# Varying a minibinder against a DinB family protein

The surface that the binder covered on its target, a DinB family protein, consisted of a polar, partly charged loop and the helices around it, which offered a leucine and a phenylalanine among their polar side chains. The binder was a helical miniprotein of 92 residues.

Target sequence: MTFIIIRDTLEKLKDLINQLSNEDFVLPILYLGNSSIGEHSRHIIEMFQCLLNSYKSGLLNYDDRQRNNLIQTDTNFAIQTIENIINSIERENKNIALNQMLYENQVSIQTNYFRELLYNLEHCIHHQALIKVAVFQLENIKVTENFGIAPSTIEYKKQCAQ

Starting binder sequence: SGYVADAFARTAKSLDDNADRMRKKFSPEAVREIFAARDRVQAVLEDDGASAEERIAALERLKDLYERYGGPHGWLPPDTPDYLIDQVRAEQ

The two are predicted to dock like this:
């Protein structure tokens, strides 16, 4: 399992949030459909939390998230929740039953912790790519070149640059 | 403390926004206990006469209920009560 990659990706999100005031964190961004960086960050955070909190039972349903407004409106709290995730993700693999409603249908899938960690990593990178677009609207906010870029894409670019 | 009370009010509002989903997931007794503990936290955080110990105790009660009733999929993670307890201690 590639826990270092997941930690580094979450550290990049934390470093972005640490540059933002609470005002900028909640600011509706036109190019995000009037959502905020805070809303995207909360979605990332709560998906990871849902996985981590389901580990003991082995029963996972991503629709069972709290949707905590404090996470999307307070940069200090958001950073603390990211730190808690980073410090909690290194666990042994375990079978997990993923259940969720897709419209009116109950969907049940046998998965495992490492597969769901990878899903959460990809989900995080997706939202980071959206946030990267929003960051161009803000002054003095810096992100690394690889912010919101998949690990496989980063490796391809290194090969092309020789 | 103004910051801690304001921060908690945002979490407390999130519980109201999720009340129907909570009623589907938890027993009526669990819902009553969680909302009563939430209201107690709000009251002690807004009471300038409440001690830090009283504020922490209310938050620890809420955390205990979150851990007890949080459901198999991690509803109600204890991050908020833990964070706010730390903030109350930091203001000592």
């Amino acid at each position: 399992m590639t826990f270092i990659i997941i930690r580094d990706t979450l550290e990049k999100l934390k470093d972005l949030i640490n540059q933002l005031s609470n005002e900028d964190f909640v600011l509706p961004i036109l190019y995000l459909g009037n959502s905020s960086i805070g809303e995207h960050s909360r979605h990332i955070i709560e998906m990871f939390q849902c996985l981590l909190n389901s580990y003991k039972s082995g029963l996972l349903n991503y629709d069972d998230r709290q949707r905590n407004n404090l996470i999307q409106t307070d940069t200090n709290f958001a950073i603390q929740t990211i730190e808690n995730i980073i410090n909690s993700i290194e666990r042994e693999n375990k079978n997990i039953a993923l259940n969720q409603m897709l419209y009116e249908n109950q969907v049940s899938i046998q998965t495992n912790y490492f597969r769901e960690l990878l899903y959460n990593l990809e989900h995080c990178i997706h939202h980071q790519a959206l946030i990267k677009v929003a960051v161009f609207q803000l002054e003095n906010i810096k992100v690394t070149e690889n912010f919101g870029i998949a690990p496989s894409t980063i490796e391809y670019k290194k090969q092309c640059a020789q | 403390s103004g910051y801690v009370a304001d921060a908690f009010a945002r979490t407390a509002k999130s519980l109201d926004d999720n009340a129907d989903r909570m009623r589907k997931k938890f027993s009526p007794e669990a819902v009553r206990e969680i909302f009563a503990a939430r209201d107690r936290v709000q009251a002690v955080l807004e009471d300038d006469g409440a001690s830090a110990e009283e504020r922490i105790a209310a938050l620890e009660r809420l955390k205990d209920l979150y851990e007890r009733y949080g459901g198999p999929h991690g509803w109600l993670p204890p991050d908020t009560p833990d964070y706010l307890i730390d903030q109350v201690r930091a203001e000592q």

All structures and shifts in binding described here were computed from modelled interfaces, and none was measured. Each variant was made from the best design so far, called the reference, and compared with it.

1. The R10M variant's predicted binding fell far below that of the reference, the starting design. In the binder's first helix, R10 had hydrogen-bonded to target T73 and formed a salt bridge with target D74. Methionine cannot supply that chemistry, but the variant had no reliable placement on the target, so the cause remained uncertain. R10 stayed.

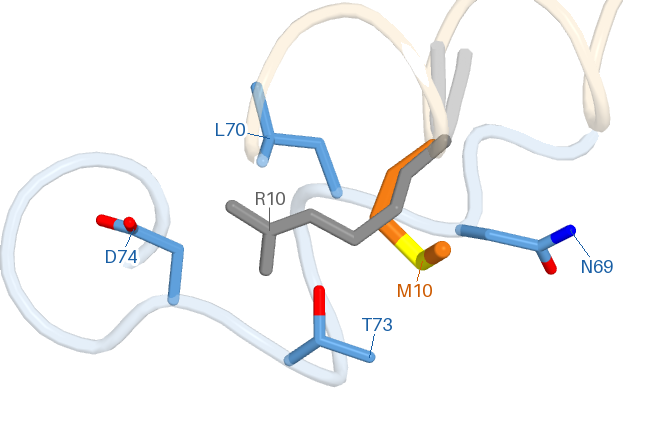
R10M beside target N69, L70, T73 and D74, with the old side chain in gray, the new one in orange and target residues in blue. Only one of the repeated predictions is pictured each time, with dashes for its possible hydrogen bonds; the text goes by what most predictions agree on, which may be fewer bonds.

2. The R68E variant's modelled affinity seemed lower than the reference's. Neither side chain at this position in the binder's third helix made a lasting contact with the target. Elsewhere, binder D79 gained a hydrogen bond to target Q49, while binder R21 lost its bond to the backbone of target D63. The charge reversal presumably acted indirectly, and it was dropped.

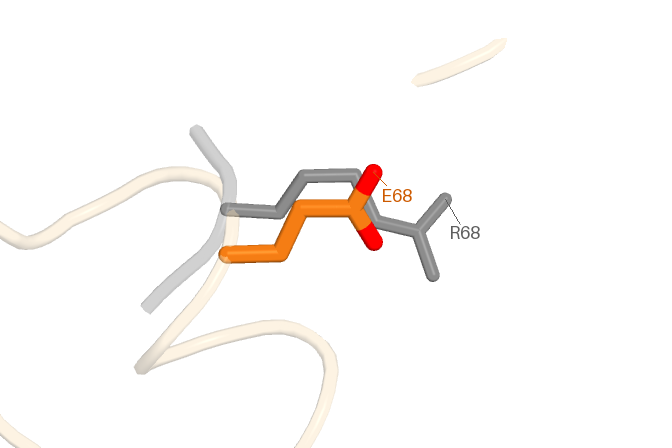
R68E in the binder, with no target residue near enough to be drawn.

3. Next came L76P, which badly hurt predicted binding. L76, in a binder loop, had only grazed target Q66, and with proline the model could not settle on a bound arrangement. So slight a contact hardly explained the loss, although proline's restricted backbone may have disturbed the loop in this design. The reference was unchanged.

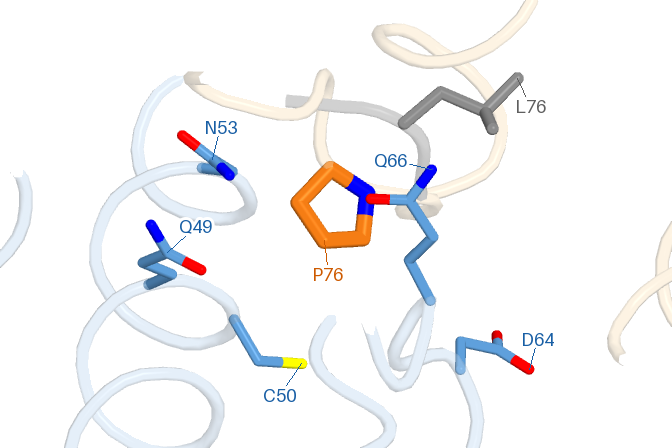
L76P, overlaid on the earlier design's pose, near target Q49, N53, D64 and Q66.

4. In computed binding, the Y83E variant greatly underperformed the reference. Y83, in the binder's fourth helix, had rested against target F77 and Q80, whereas the variant yielded no trustworthy complex. A charged glutamate was probably a poor substitute for a broad aromatic ring beside a phenylalanine, and tyrosine was retained.

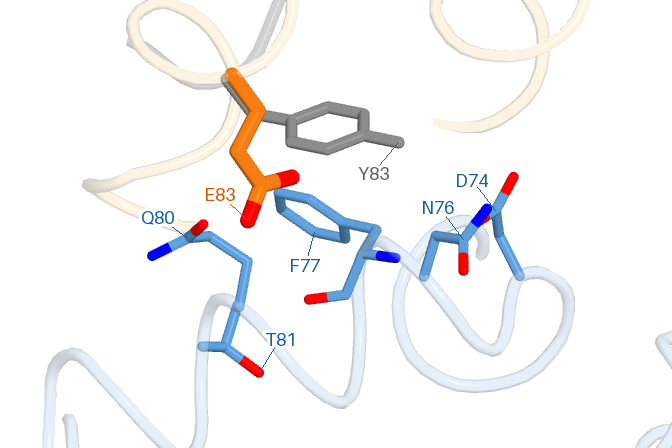
Y83E, overlaid on the earlier design's pose, near target N76, F77 and Q80.

5. For S14N, predicted affinity was much lower than the reference's. S14, in the binder's first helix, had hydrogen-bonded to the backbone of target N69; asparagine bonded to that of target R67 instead. Binder P77 gained contact with target N68, but binder R21 lost its bonds to the backbone of target D63 and R65, and binder K25 lost its salt bridge with target D64. The longer side chain may have shifted the helix along the target loop. The change was discarded.

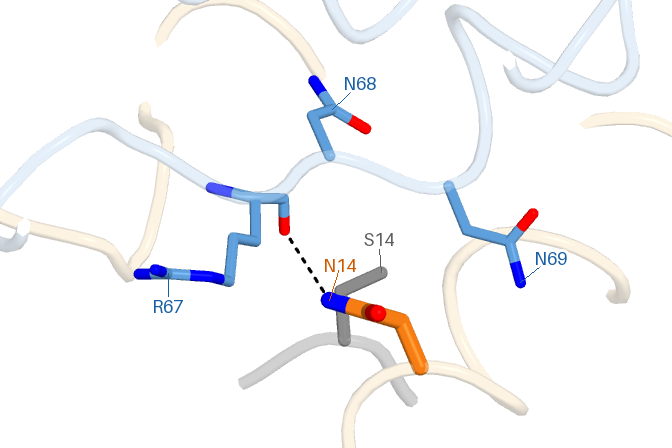
S14N with target R67, N68 and N69.

6. The next change, T11Y, helped modelled binding. In the binder's first helix, threonine's hydrogen bond to target N68 gave way to tyrosine packing against the same residue. Binder S14 also settled against target N68, and binder N18 gained contact with target Q66 and a hydrogen bond to the backbone of target R67. This closer fit to the loop apparently outweighed binder D79's lost contacts with target F77, T81 and N84. The variant became the reference.

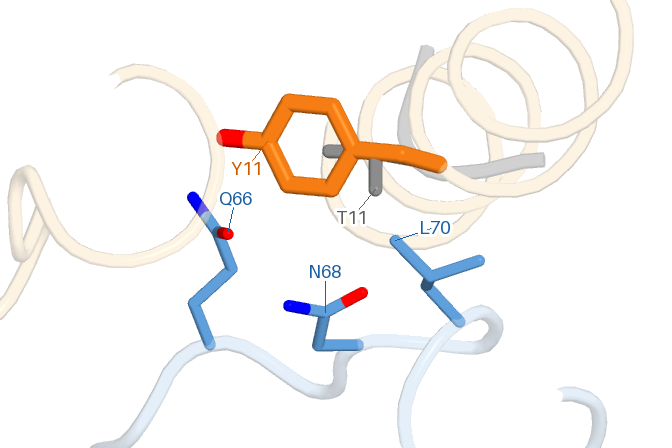
T11Y with target Q66, N68 and L70.

7. The L15I variant's predicted binding roughly paralleled the new reference's. Neither isomer engaged the target steadily from this spot in the binder's first helix. Binder W75 lost contact with target R65 at no evident cost, and leucine stayed.

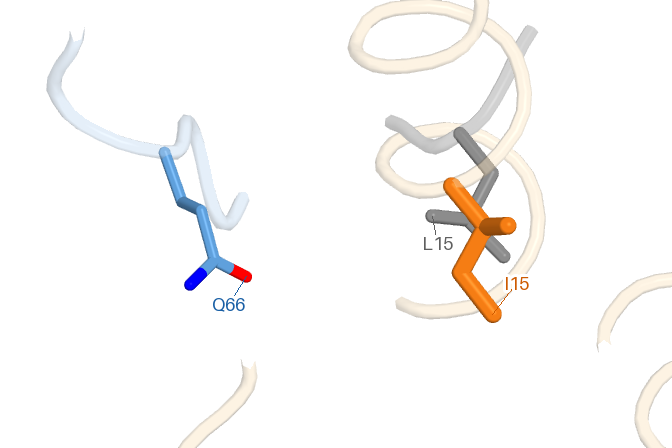
L15I with target Q66.

8. The R10H variant's computed affinity appeared about the same as the reference's. Histidine gave up arginine's hydrogen bond to target T73 and salt bridge with target D74, and lay against target N69 and T73. Binder N18 and R21 also gained packing against target R67. Close packing thus seemed able to stand in for the polar bonds, but without a clear gain the change was not kept.

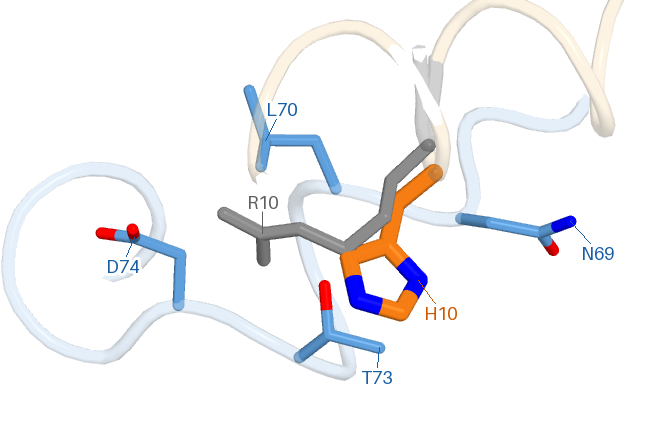
R10H with target N69, L70, T73 and D74.

9. R21Y, A36D and L84Y came together, and they severely hurt predicted binding. R21, in the binder's first helix, had hydrogen-bonded to the backbone of target R65 while sitting near the like charge of target R67. Binder A36 and L84, in the second and fourth helices, had made no stable target contact. No convincing complex emerged, so the loss could not be assigned to any single change, and all three were dropped.

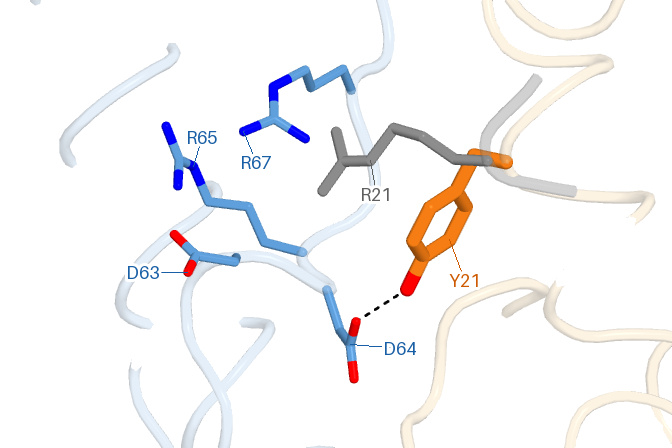
R21Y with target D63, D64, R65 and R67.

10. The R21K variant roughly matched the reference in modelled binding. Lysine kept the hydrogen bond to the backbone of target R65, also reached that of target D63, and remained near positively charged target R67. Either long, basic side chain seemed suited to the loop's backbone carbonyls. Arginine stayed.

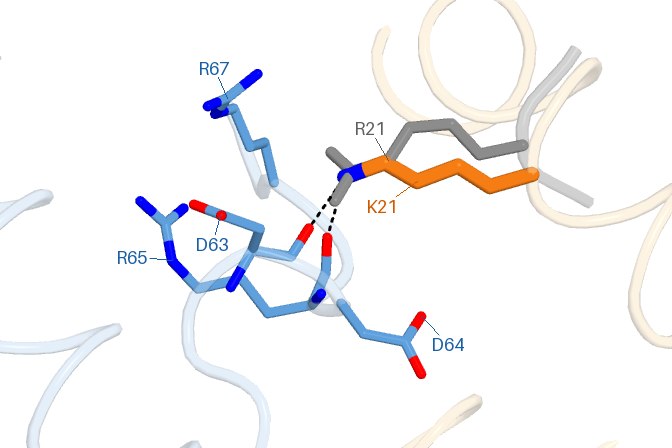
R21K with target D63, D64, R65 and R67.

11. With S14L, expected affinity was far lower than the reference's. Serine had nestled against target N68 while bonding to the backbone of target N69. Leucine is bulkier and has no hydroxyl, which may explain why the binder could no longer be placed with confidence. The change was rejected.

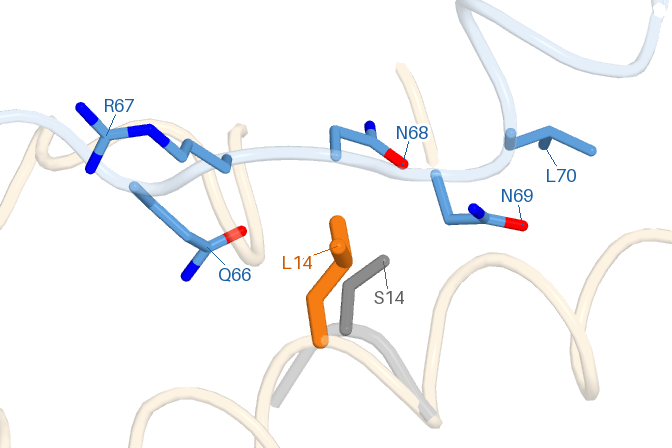
S14L, overlaid on the earlier design's pose, beside target Q66 through L70.

12. At the same position, S14T made little difference to predicted binding. Threonine, which also carries a hydroxyl, preserved serine's contacts with target N68 and N69 and touched target Q66 as well. Binder R10 and Y11 gained contact with target L70, while binder N18 lost its bond to the backbone of target R67. The gains and the loss seemed to cancel, and serine remained.

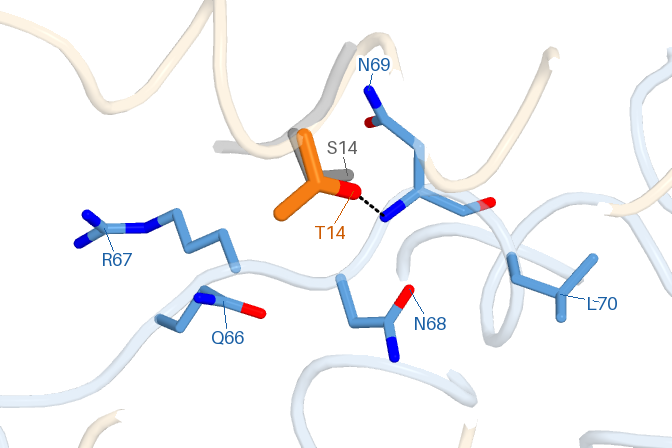
S14T beside target Q66 through L70.

13. The variant combining A7V, S14F and K25Q fell far short of the reference in computed binding. Along the binder's first helix, A7 had touched target L70, S14 had engaged target N68 and N69, and K25 had formed a salt bridge with target D64. The variant had no dependable bound structure. Crowding by phenylalanine would agree with the asparagine and leucine results, but the larger valine or the lost charge could also have contributed. None was kept.

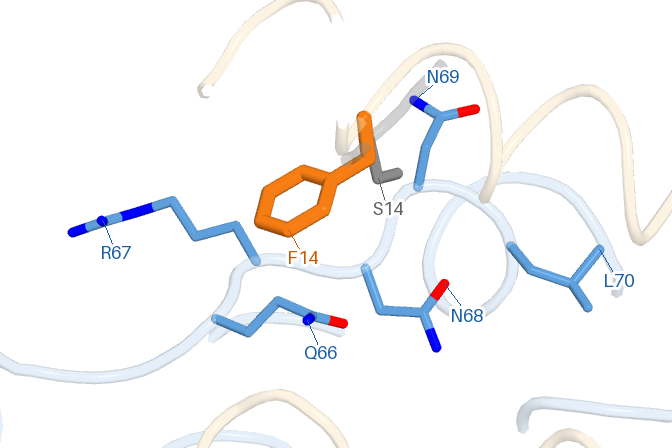
S14F, overlaid on the earlier design's pose, beside target Q66 through L70.

14. The R10V variant's predicted affinity was higher than the reference's. Valine traded arginine's polar bonds to target T73 and D74 for packing against target N69 and L70. The backbone of binder L76 gained a hydrogen bond to target Q66, and binder D79 regained its bond to target N84, though binder W75 lost contact with target R65. Since methionine had fared badly, albeit before T11Y, and histidine had been neutral, a compact shape may have mattered more than hydrophobicity alone. R10V joined T11Y in the reference.

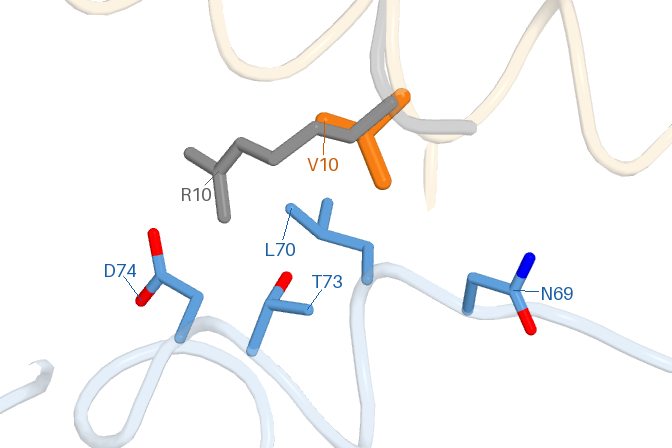
R10V with target N69, L70, T73 and D74.

15. Then came S14P, which sharply weakened modelled binding. Serine had held target N68 and N69, whereas the proline variant found no credible position on the target. Proline lacks both the hydroxyl and the backbone hydrogen that a helix uses for its own bonding, so it may have distorted the first helix too. It was discarded.

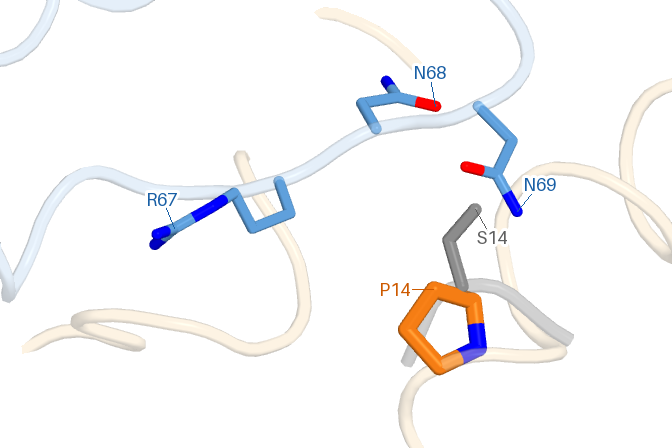
S14P with target R67, N68 and N69.

16. The S14T variant, now carrying V10, underperformed the reference in predicted binding. Threonine again kept the contacts with target N68 and N69. Binder R21 gained a hydrogen bond to the backbone of target R65, as did the backbone of binder G74 to target N53, but binder L76 lost its bond to target Q66 and binder T80 its packing against target F77. The extra methyl group, tolerated earlier, was perhaps harder to accommodate after R10V. Serine stayed.

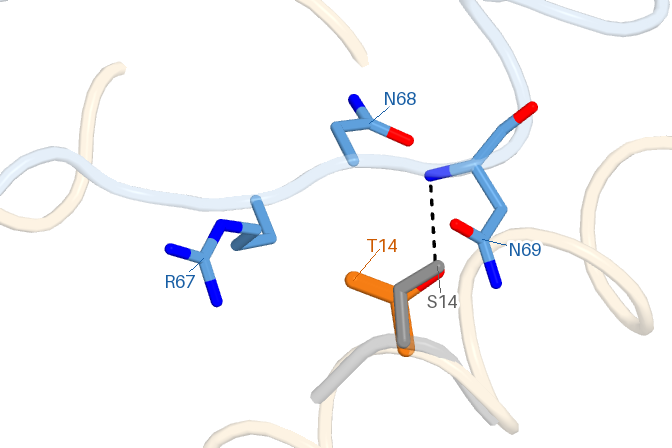
S14T with target R67, N68 and N69.

17. With V41A, L76P and Q87K together, computed affinity was higher than the reference's. In the binder loop, P76 kept the backbone hydrogen bond to target Q66 and added packing against target N53. Binder positions 41 and 87, in the second and fourth helices, had no persistent target contact before or after. Binder D79 regained contact with target F77 and T81, while binder Y11 lost its contact with target N68. L76P alone had been very damaging in the starting design, so its effect seemed to depend on the surrounding sequence, and no single change could take the credit. All three were carried forward.

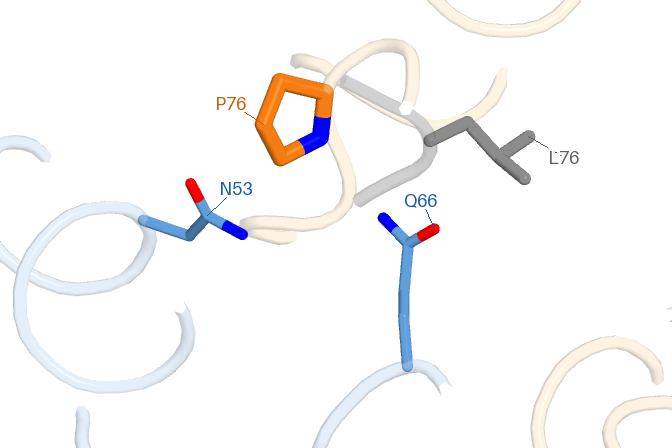
L76P with target N53 and Q66.

The best design overall carried R10V, T11Y, V41A, L76P and Q87K. Its predicted binding was far better than the starting design's, and its interface was modelled with confidence.

Final binder sequence: SGYVADAFAVYAKSLDDNADRMRKKFSPEAVREIFAARDRAQAVLEDDGASAEERIAALERLKDLYERYGGPHGWPPPDTPDYLIDKVRAEQ

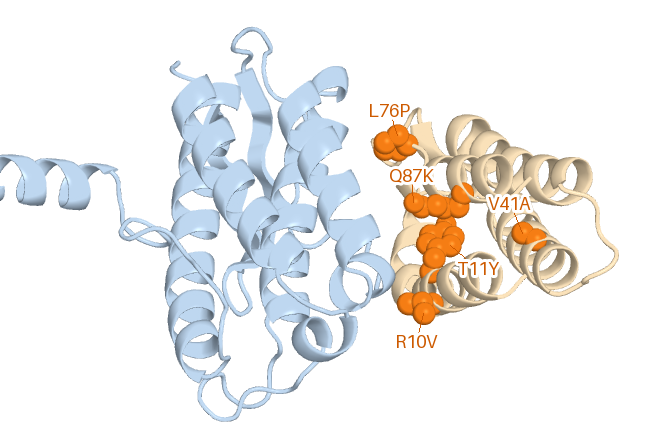
The whole final complex, with the target in pale blue, the binder in pale orange and side chains that differ from the start as orange spheres.

Against this target, the predictions favored a first helix fitted closely along target D64 through D74. They preferred a compact valine at binder position 10, joining binder A7 against target L70, and a small serine at position 14, bonding to the backbone of target N69. Tyrosine at binder position 11 helped when introduced, although its own contact did not persist. Binder position 21 accepted arginine or lysine, while binder Y3, N18 and K25 made polar links to target D74, R67 and D64, respectively.

Beyond that helix, the favored design set binder W75 and P76 against target N53, D64 and Q66, and gathered binder D79, T80 and an aromatic Y83 around target F77. The predictions argued against larger side chains or proline at binder position 14, methionine at 10, and glutamate at 68 or 83. They supported proline at 76 only in the company of the other retained changes.